# Design review: a minibinder against a STAS/SEC14 domain protein

## The starting interface

The starting design was an 89-residue helical minibinder, modelled against a STAS/SEC14 domain-containing protein from Pseudoalteromonas.

Starting binder: GAEEEIIEELSQFEDPDVLELAMDVVIVKIKRSENGKSENAQKAREVLEEALDSPNQLEALEERVEKLNEEQLEIMLEAVKEVVEEFRQ

Target, possibly a single domain of the protein: MQTLSTSITYDESTSLVMMTLRGVVTAEDVIKTYQRANQYAQDYKSSKLLIDVTELEHNFAAIDIVSLMPKVANALQNIKLARVVSFDGYMHDLFLQKAKRFGITVENFDCFKSAKLWLSNA

This is the structural model for those sequences.
């Protein structure tokens, strides 16, 4: 079992909170990750998050998204979220579908350049 | 026809939260399919999205699938069958 590895930084040049997740994530890990990202954004007075999940694997089933999404949406109420995902990201696509239904401002991207561009548009 | 078959397949989900998830998964499967960018695939997804926005999602879907053409219905039905099979496991 791969251990979840996280890193969070603030990029002054773009005013983005930037986060990378690697390894295996549980549903609770997802909730905690977005809660910490929100706190980091508040600390830097930023409302924009870029998260790299290209190396992330999910240790939970699609049904678990039902229970985790209200908590994630609460953490992201005032955040514009860009997610950089792998080509074979079925669970990432499902996350996006449910997140949008909960009113999260979110999009998935296949490269960092397009994600940053989208975040720069108000 | 395909309309009735779609509704029959999805009616197996007695838990409303599971039904809603199943419909969301159908949308994702259509989007990721070989012809997912086609106008017909987009129309099939739009009907599912509109039904999901309704308080009685399956009833709303039943009304809306009557407006789909044969290709749109086949796209939806194929994805619905895949989802039902996956959720049984």
């Amino acid at each position: 079992m791969q251990t979840l590895s996280t890193s969070i930084t603030y990029d002054e040049s773009t005013s983005l909170v930037m986060m990378t997740l690697r390894g295996v994530v549980t549903a609770e890990d997802v909730i905690k990750t977005y809660q910490r990202a929100n706190q980091y954004a508040q600390d830097y007075k930023s409302s924009k998050l870029l998260i790299d999940v290209t190396e992330l694997e999910h240790n939970f089933a699609a049904i678990d998204i039902v229970s985790l999404m209200p908590k994630v949406a609460n953490a992201l109420q005032n955040i514009k979220l860009a997610r950089v995902v792998s080509f074979d990201g079925y669970m990432h696509d499902l996350f996006l579908q449910k997140a949008k239904r909960f009113g999260i401002t979110v999009e998935n991207f296949d490269c960092f350049k397009s994600a940053k561009l989208w975040l720069s548009n108000a | 026809g395909a309309e009735e078959e779609i509704i029959e397949e999805l009616s197996q989900f007695e838990d409303p939260d599971v039904l809603e998830l199943a419909m969301d998964v159908v949308i994702v499967k259509i989007k990721r399919s070989e012809n997912g960018k086609s106008e017909n695939a987009q129309k099939a997804r739009e009907v599912l999205e509109e039904a999901l926005d309704s308080p009685n999602q399956l009833e709303a879907l039943e009304e809306r699938v009557e407006k789909l053409n044969e290709e749109q219905l086949e796209i939806m039905l194929e994805a619905v069958k895949e989802v039902v099979e996956e959720f049984r496991q």

All structures here were computed, so every effect on binding is a prediction rather than a measurement.

The binder's second helix supplied most of the interface. Its Asp17, Leu21, Val25 and Val28 lay along a largely hydrophobic target surface formed by Ala62, Ile63, Val66, Tyr90 and Leu94. Alongside, binder Asp24 hydrogen-bonded to target Gln97 and paired with Lys98, while binder Ile27 rested against the same glutamine. Binder Arg32 lay against target Tyr90 and formed a salt bridge with Asp93. Target Arg101 was surrounded by binder Glu20 and, from the third helix, Glu49, Leu52 and Asp53.

Each round mutated the best design so far, called the reference, and was judged against it.

## The charged rim and the central patch

Round 1 introduced R32M+D53M, which underperformed the starting design by a wide margin in silico. The binder could no longer be placed reliably on the target. Methionine cannot reproduce the salt bridges to target Asp93 and Arg101, so losing either or both probably contributed.

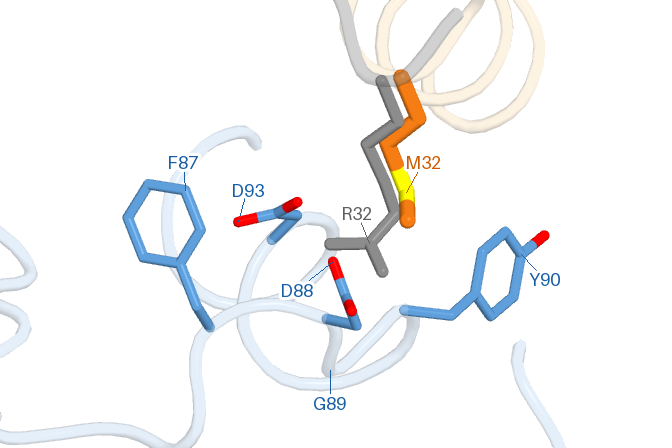
R32M beside target Tyr90 and Asp93, with the old side chain in gray, the new one in orange and target residues in blue. Here and below, any dashes link polar atoms that lie close in one sampled model; the text follows the consensus of the predictions, so the two can differ.

In round 2, V25I+E49N was computed to be favorable and became the reference. Binder Ile25 kept valine's contact with target Leu94 but not with Tyr90. Binder Asn49 preserved the hydrogen bond to target Gln97 while giving up the salt bridge to Arg101. Isoleucine may have fitted the hydrophobic surface better, but the contacts alone did not explain the gain.

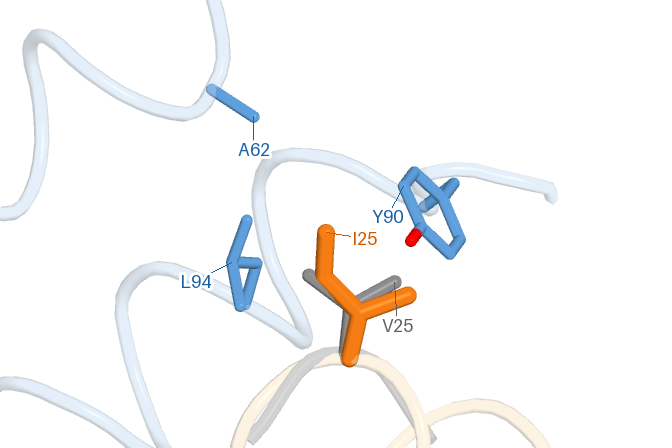
V25I near target Ala62, Tyr90 and Leu94.

Round 3 tried I25Y+N49W, and the prediction was strongly unfavorable. Binder Tyr25 touched target Tyr90 instead of Leu94, and the tryptophan lay against target Lys100 and Arg101. Target Gln97 lost its hydrogen bonds from binder positions 49 and 24, suggesting that the larger rings disturbed the polar contacts around it.

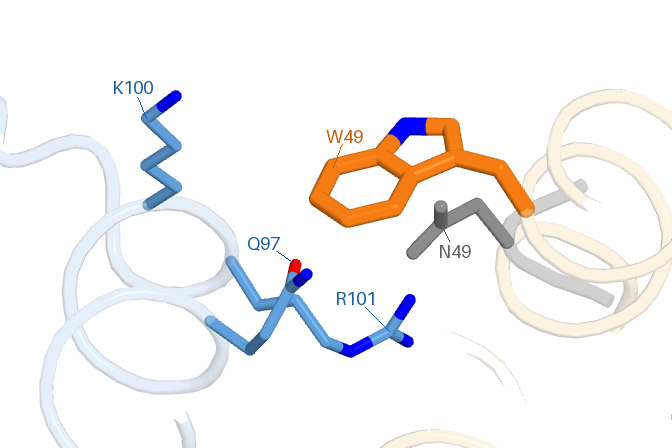
N49W with target Gln97, Lys100 and Arg101.

G1S+I25V+R32A, in round 4, underperformed in silico. Binder position 1 had no lasting target contact in either form, and Val25 again touched both target Tyr90 and Leu94. Alanine at binder position 32 reached neither target Tyr90 nor Asp93. That loss was a plausible cause, although the return to valine may also have cost something.

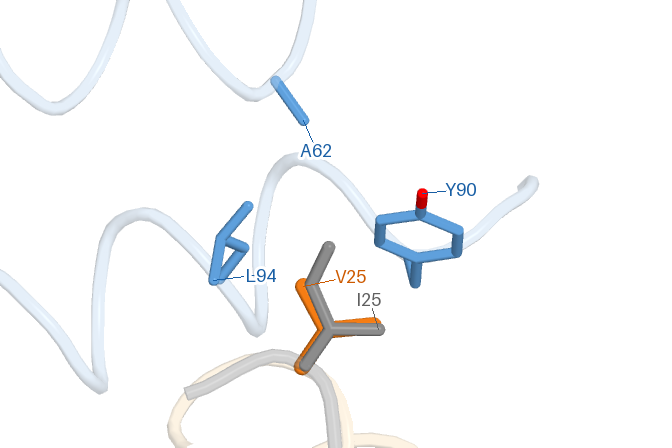
I25V beside target Ala62, Tyr90 and Leu94.

## The surface around target Ile63 and Leu94

Round 5 combined E20W+L21M+N49T and was computed to be highly unfavorable. No dependable binding arrangement emerged. In the reference, binder Glu20 had paired with target Lys98 and Arg101, binder Leu21 had nestled among target Ala62, Ile63, Val66 and Leu94, and binder Asn49 had bonded to target Gln97. Charge, shape and hydrogen bonding changed together, so their effects could not be separated.

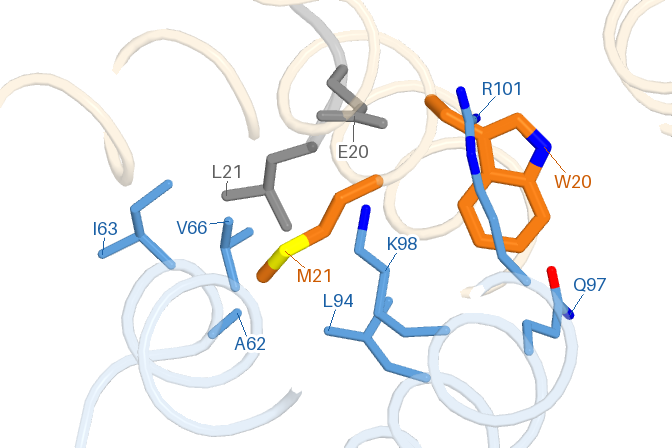
L21M and E20W with target Ile63, Val66, Leu94, Lys98 and Arg101.

With V18I+Q72G, round 6 outperformed the reference in silico, and both mutations were carried forward. Binder Ile18 reached target Ile63, whereas valine had made no consistent contact. The added carbon plausibly extended the hydrophobic interface. Binder position 72, in the fifth helix, stayed off the target, though an indirect contribution from glycine could not be excluded.

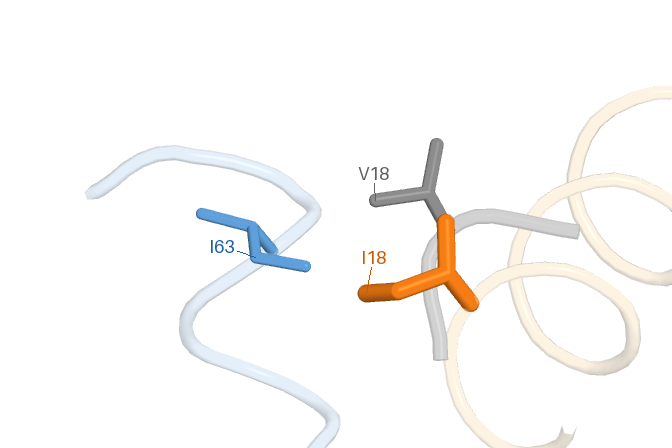
V18I next to target Ile63.

Round 7, I18M+I25K, underperformed badly in the models. Methionine still touched target Ile63. Binder Ile25 had contacted both target Tyr90 and Leu94 in the current reference, but lysine kept only Leu94, and binder Arg32 lost a hydrogen bond to the backbone of target Asp88. Placing a charge against a hydrophobic patch was the likelier problem.

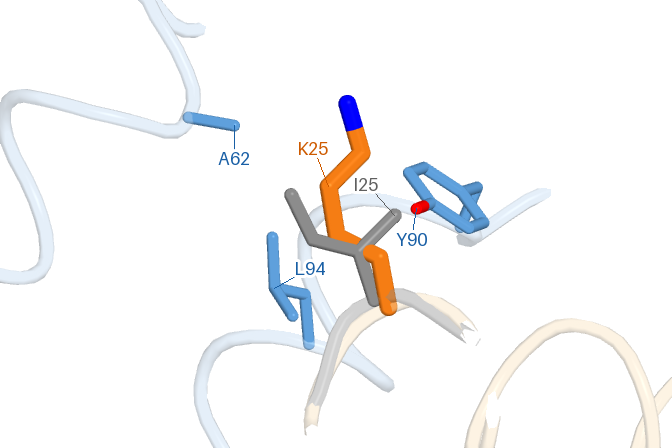
I25K among target Ala62, Tyr90 and Leu94.

## From the target's Asp88 loop to Lys98

For round 8, the computed effect of E20Y+D24E+R32G was severely unfavorable, and the binder's placement became uncertain. Tyrosine removed one acidic partner of target Lys98, while glutamate lengthened the other, which had also bonded to target Gln97. Glycine removed the side chain spanning target Asp88, Gly89, Tyr90 and Asp93, and may have weakened the binder's helix too.

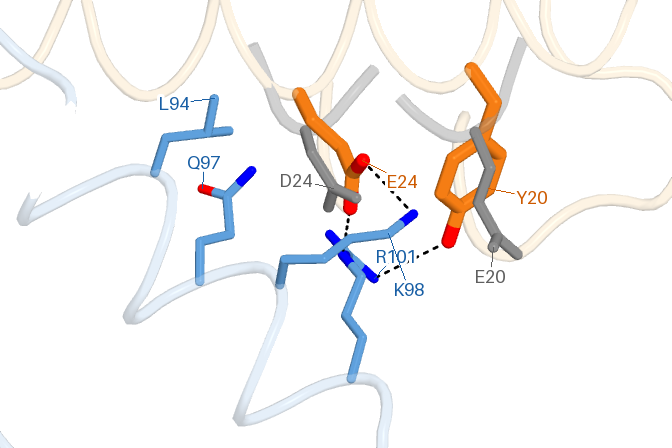
D24E and E20Y near target Gln97, Lys98 and Arg101.

I27Y+R32M underperformed in silico in round 9. Binder Tyr27 lay against target Gln97, as isoleucine had. Binder Met32 retained target Tyr90 but lost Gly89 and the polar links to Asp88 and Asp93. Methionine seemed to imitate arginine's hydrocarbon stem without replacing its charged tip, and new contacts with target Arg101 did not make up the difference.

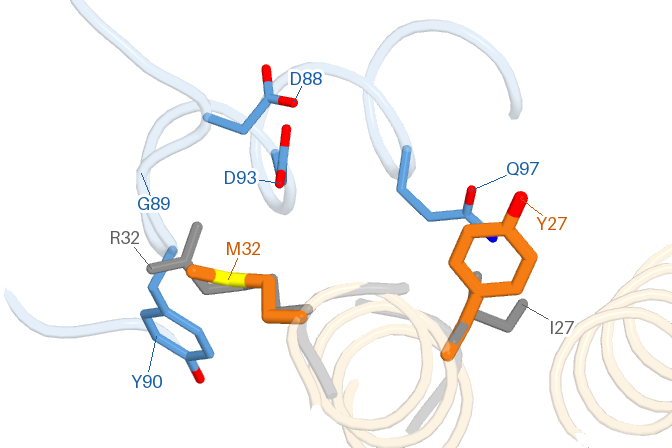
R32M and I27Y with target Asp88, Tyr90, Asp93 and Gln97.

Round 10 brought I25Y+R32F, computed to be very unfavorable. Binder Tyr25 touched target Ala62, Tyr90 and Leu94, and binder Phe32 covered target Gly89, Tyr90 and Asp93. However, arginine's hydrogen bond and salt bridge disappeared, as did the backbone hydrogen bond from binder Leu52 to target Arg101. Extra packing apparently could not replace those polar interactions.

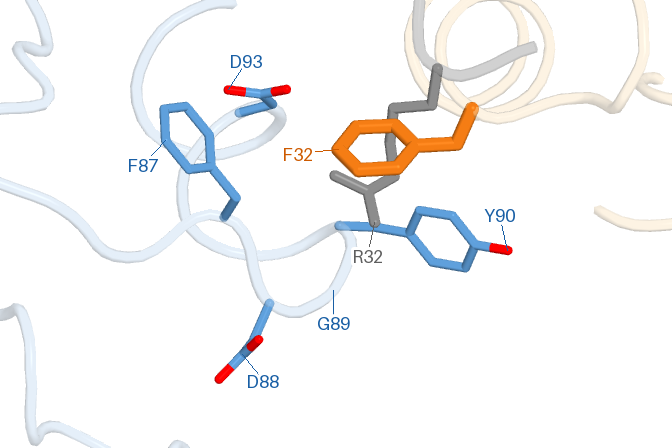
R32F beside target Gly89, Tyr90 and Asp93.

In round 11, I27L+K31R greatly underperformed in silico. Binder Leu27 still met target Gln97, but binder Asn49 lost its hydrogen bond to that residue. Binder Lys31 had formed a salt bridge with target Asp93, whereas arginine only grazed Asp93 and Gln97. Both mutations conserved chemical class, which suggested that exact side-chain geometry mattered here.

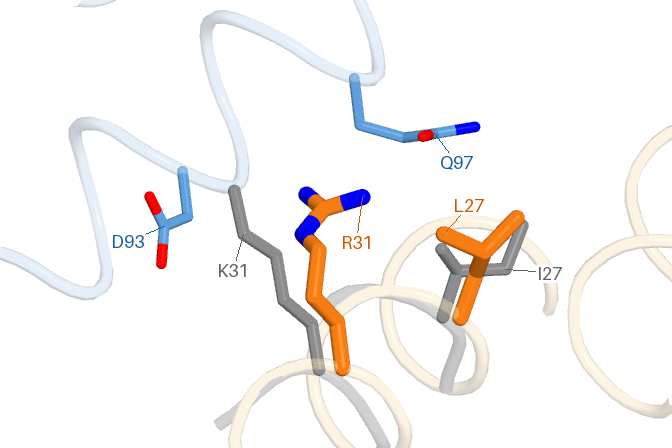
K31R and I27L with target Asp93 and Gln97.

The round 12 pair, I18V+I27V, was predicted to be unfavorable. Each mutation removed one carbon. Binder Val27 remained against target Gln97, while binder Val18 no longer held target Ile63. This agreed with round 6 in suggesting a benefit from isoleucine at position 18, although neither round isolated it.

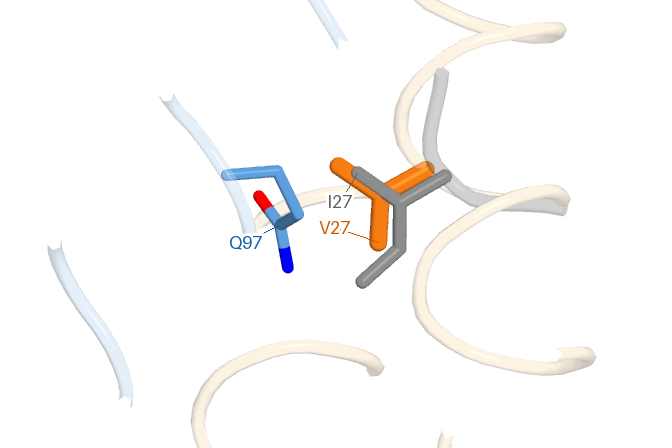
I27V beside target Gln97.

## Target Gln97 and its neighbours

Round 13 tested L21F+D24N+D53E, which fell far below the reference in silico and yielded no trustworthy model of the complex. Phenylalanine may have crowded leucine's site on target Ala62, Ile63 and Val66. Asparagine removed a charge facing target Lys98, and glutamate lengthened the acid paired with target Arg101. Any of these could have contributed.

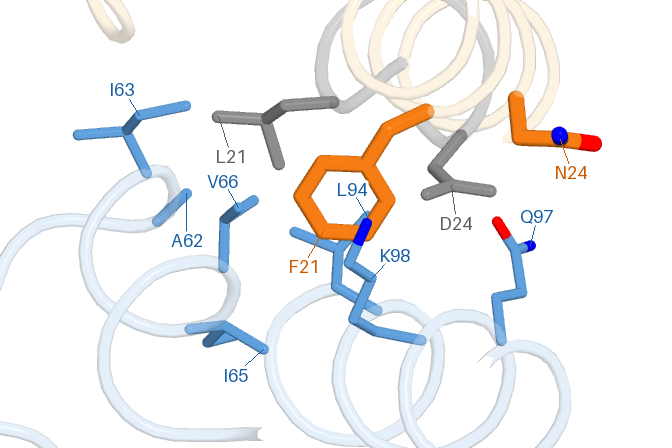
L21F and D24N with target Ala62, Ile63, Val66, Gln97 and Lys98.

I27Y+K31F+N49D was computed to be strongly unfavorable in round 14. Tyrosine kept the contact with target Gln97, but phenylalanine put a nonpolar ring against target Asp93 in place of a complementary charge. Binder Asp49 exchanged the bond to target Gln97 for a salt bridge with Arg101. Binder Ile25, Arg32 and Leu52 also lost contacts, suggesting a disturbance across the interface.

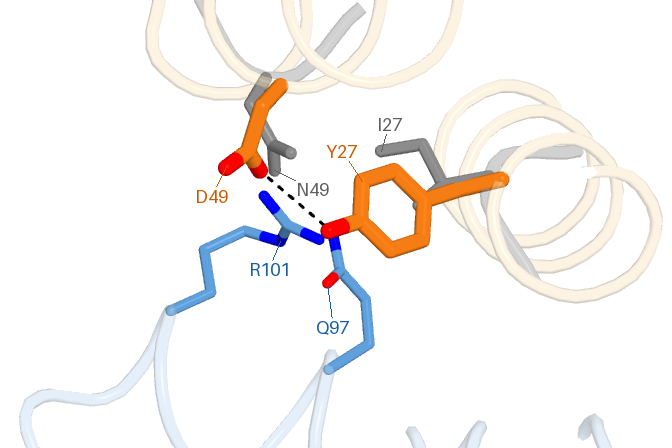
N49D and I27Y near target Gln97 and Arg101.

Round 15 applied R32A+N49E and underperformed heavily in silico. Alanine lost all of arginine's contacts, and binder Lys31 also lost its salt bridge to target Asp93. Binder Glu49 kept the bond to target Gln97 and regained Arg101. The restored charge pair apparently could not offset the losses around target Asp93.

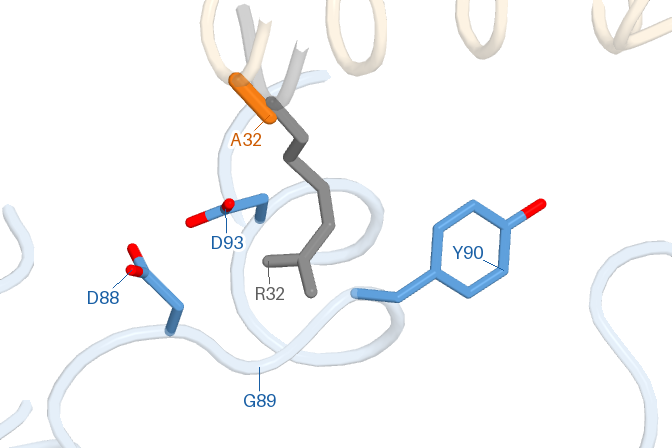
R32A with target Asp88, Gly89, Tyr90 and Asp93.

The prediction for round 16, V28S+R32L+N49L, was highly unfavorable. Binder Val28 had sat among target Tyr90, Asp93, Leu94 and Gln97, whereas serine met only Asp93, hydrogen-bonding to it. Binder Leu32 touched target Phe87 and Tyr90 without polar bonds, and binder Leu49 and Asp24 both lost target Gln97. New contacts from binder Lys29 and Glu86 to target Tyr90 suggested that the interface had shifted toward that ring.

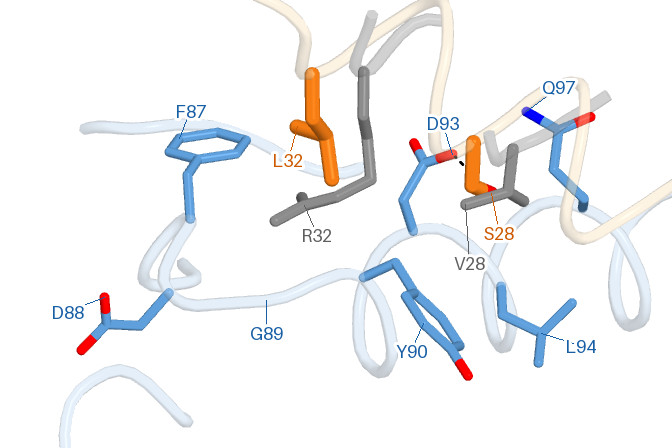
V28S and R32L among target Phe87, Tyr90, Asp93 and Leu94.

In round 17, L21F+D24S underperformed drastically in silico, leaving the binding mode unresolved. Serine lacks the charge and reach with which binder Asp24 had engaged target Lys98 and Gln97. As in round 13, phenylalanine may have been too bulky beside target Ile63 and Val66, but it was never tested with Asp24 intact.

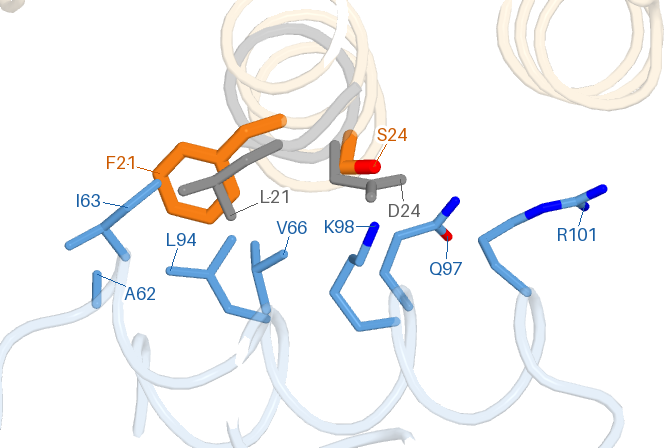
L21F and D24S near target Ile63, Val66, Gln97 and Lys98.

## Along the binder's second helix

Round 18, D24Y+R32Y, was computed to be very unfavorable. The models gave no reliable position for the binder. Both replaced residues had combined packing with hydrogen bonding and a salt bridge, to target Lys98 and Asp93 respectively. Bulky, neutral tyrosines probably could not maintain that arrangement.

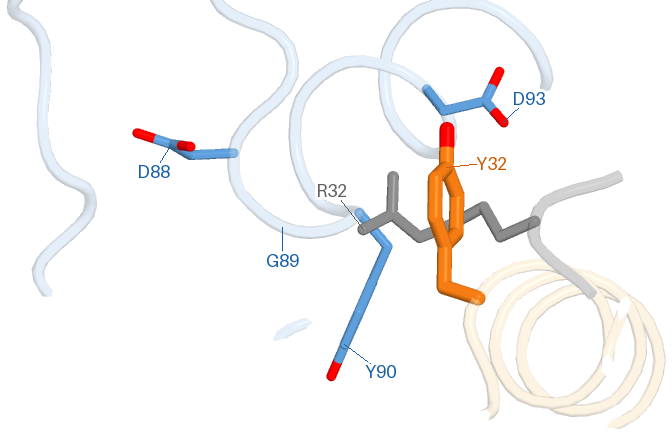
R32Y beside target Asp88, Gly89, Tyr90 and Asp93.

In round 19, D17E+I75M+V83T outperformed the reference in silico and replaced it. Binder Asp17 had only brushed target Val66, while the longer glutamate settled against it. Binder positions 75 and 83 had no persistent target contact before or after. Closer packing at position 17 may have helped, but it was not isolated, and the gain came despite binder Glu20 losing target Lys98 and binder Ile25 losing target Tyr90.

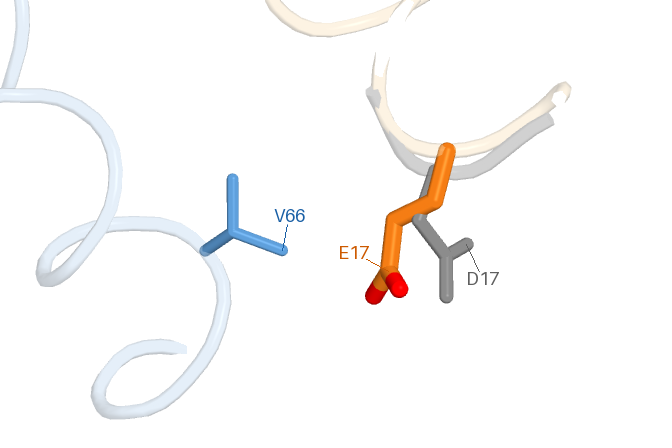
D17E next to target Val66.

## The resulting interface

The best design came from round 19 and carried D17E+V18I+V25I+E49N+Q72G+I75M+V83T. It far outperformed the starting design in silico, and its interface was predicted with confidence.

Final binder: GAEEEIIEELSQFEDPEILELAMDIVIVKIKRSENGKSENAQKAREVLNEALDSPNQLEALEERVEKLNEEGLEMMLEAVKETVEEFRQ

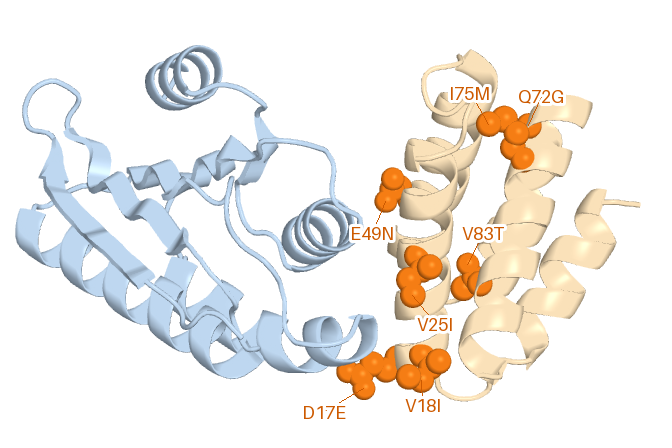
The final complex, with the target in pale blue, the binder in pale orange and side chains that differ from the start as orange spheres.

## What this target wants from a binder

The predictions favored a central row of medium-sized aliphatic side chains: binder Leu21 against target Ile63 and Val66, binder Ile25 against target Leu94, and binder Val28 between target Tyr90 and Leu94. Slightly longer residues at binder positions 17 and 18 accompanied gains, although the Ile18 contact was not evident in the final model.

Around that row, the models preferred closely matched polar groups. Binder Asp24 engaged target Gln97 and Lys98, with binder Ile27 and Asn49 also holding the glutamine. Binder Lys31 and Arg32 paired with target Asp93, and the arginine also reached target Tyr90 and the Asp88 backbone. Binder Leu52 and Asp53 held target Arg101.

The predictions argued most consistently against replacing binder Asp24 or Arg32. Every variant lacking the aspartate lost a reliable binding mode, and every variant lacking the arginine underperformed. Designs with new aromatic rings at the interface, lysine at binder position 25 or serine at 28 also fared poorly. Because mutations always came in groups, these preferences remain inferences, but together they favored keeping the polar network and adjusting the packing in small steps.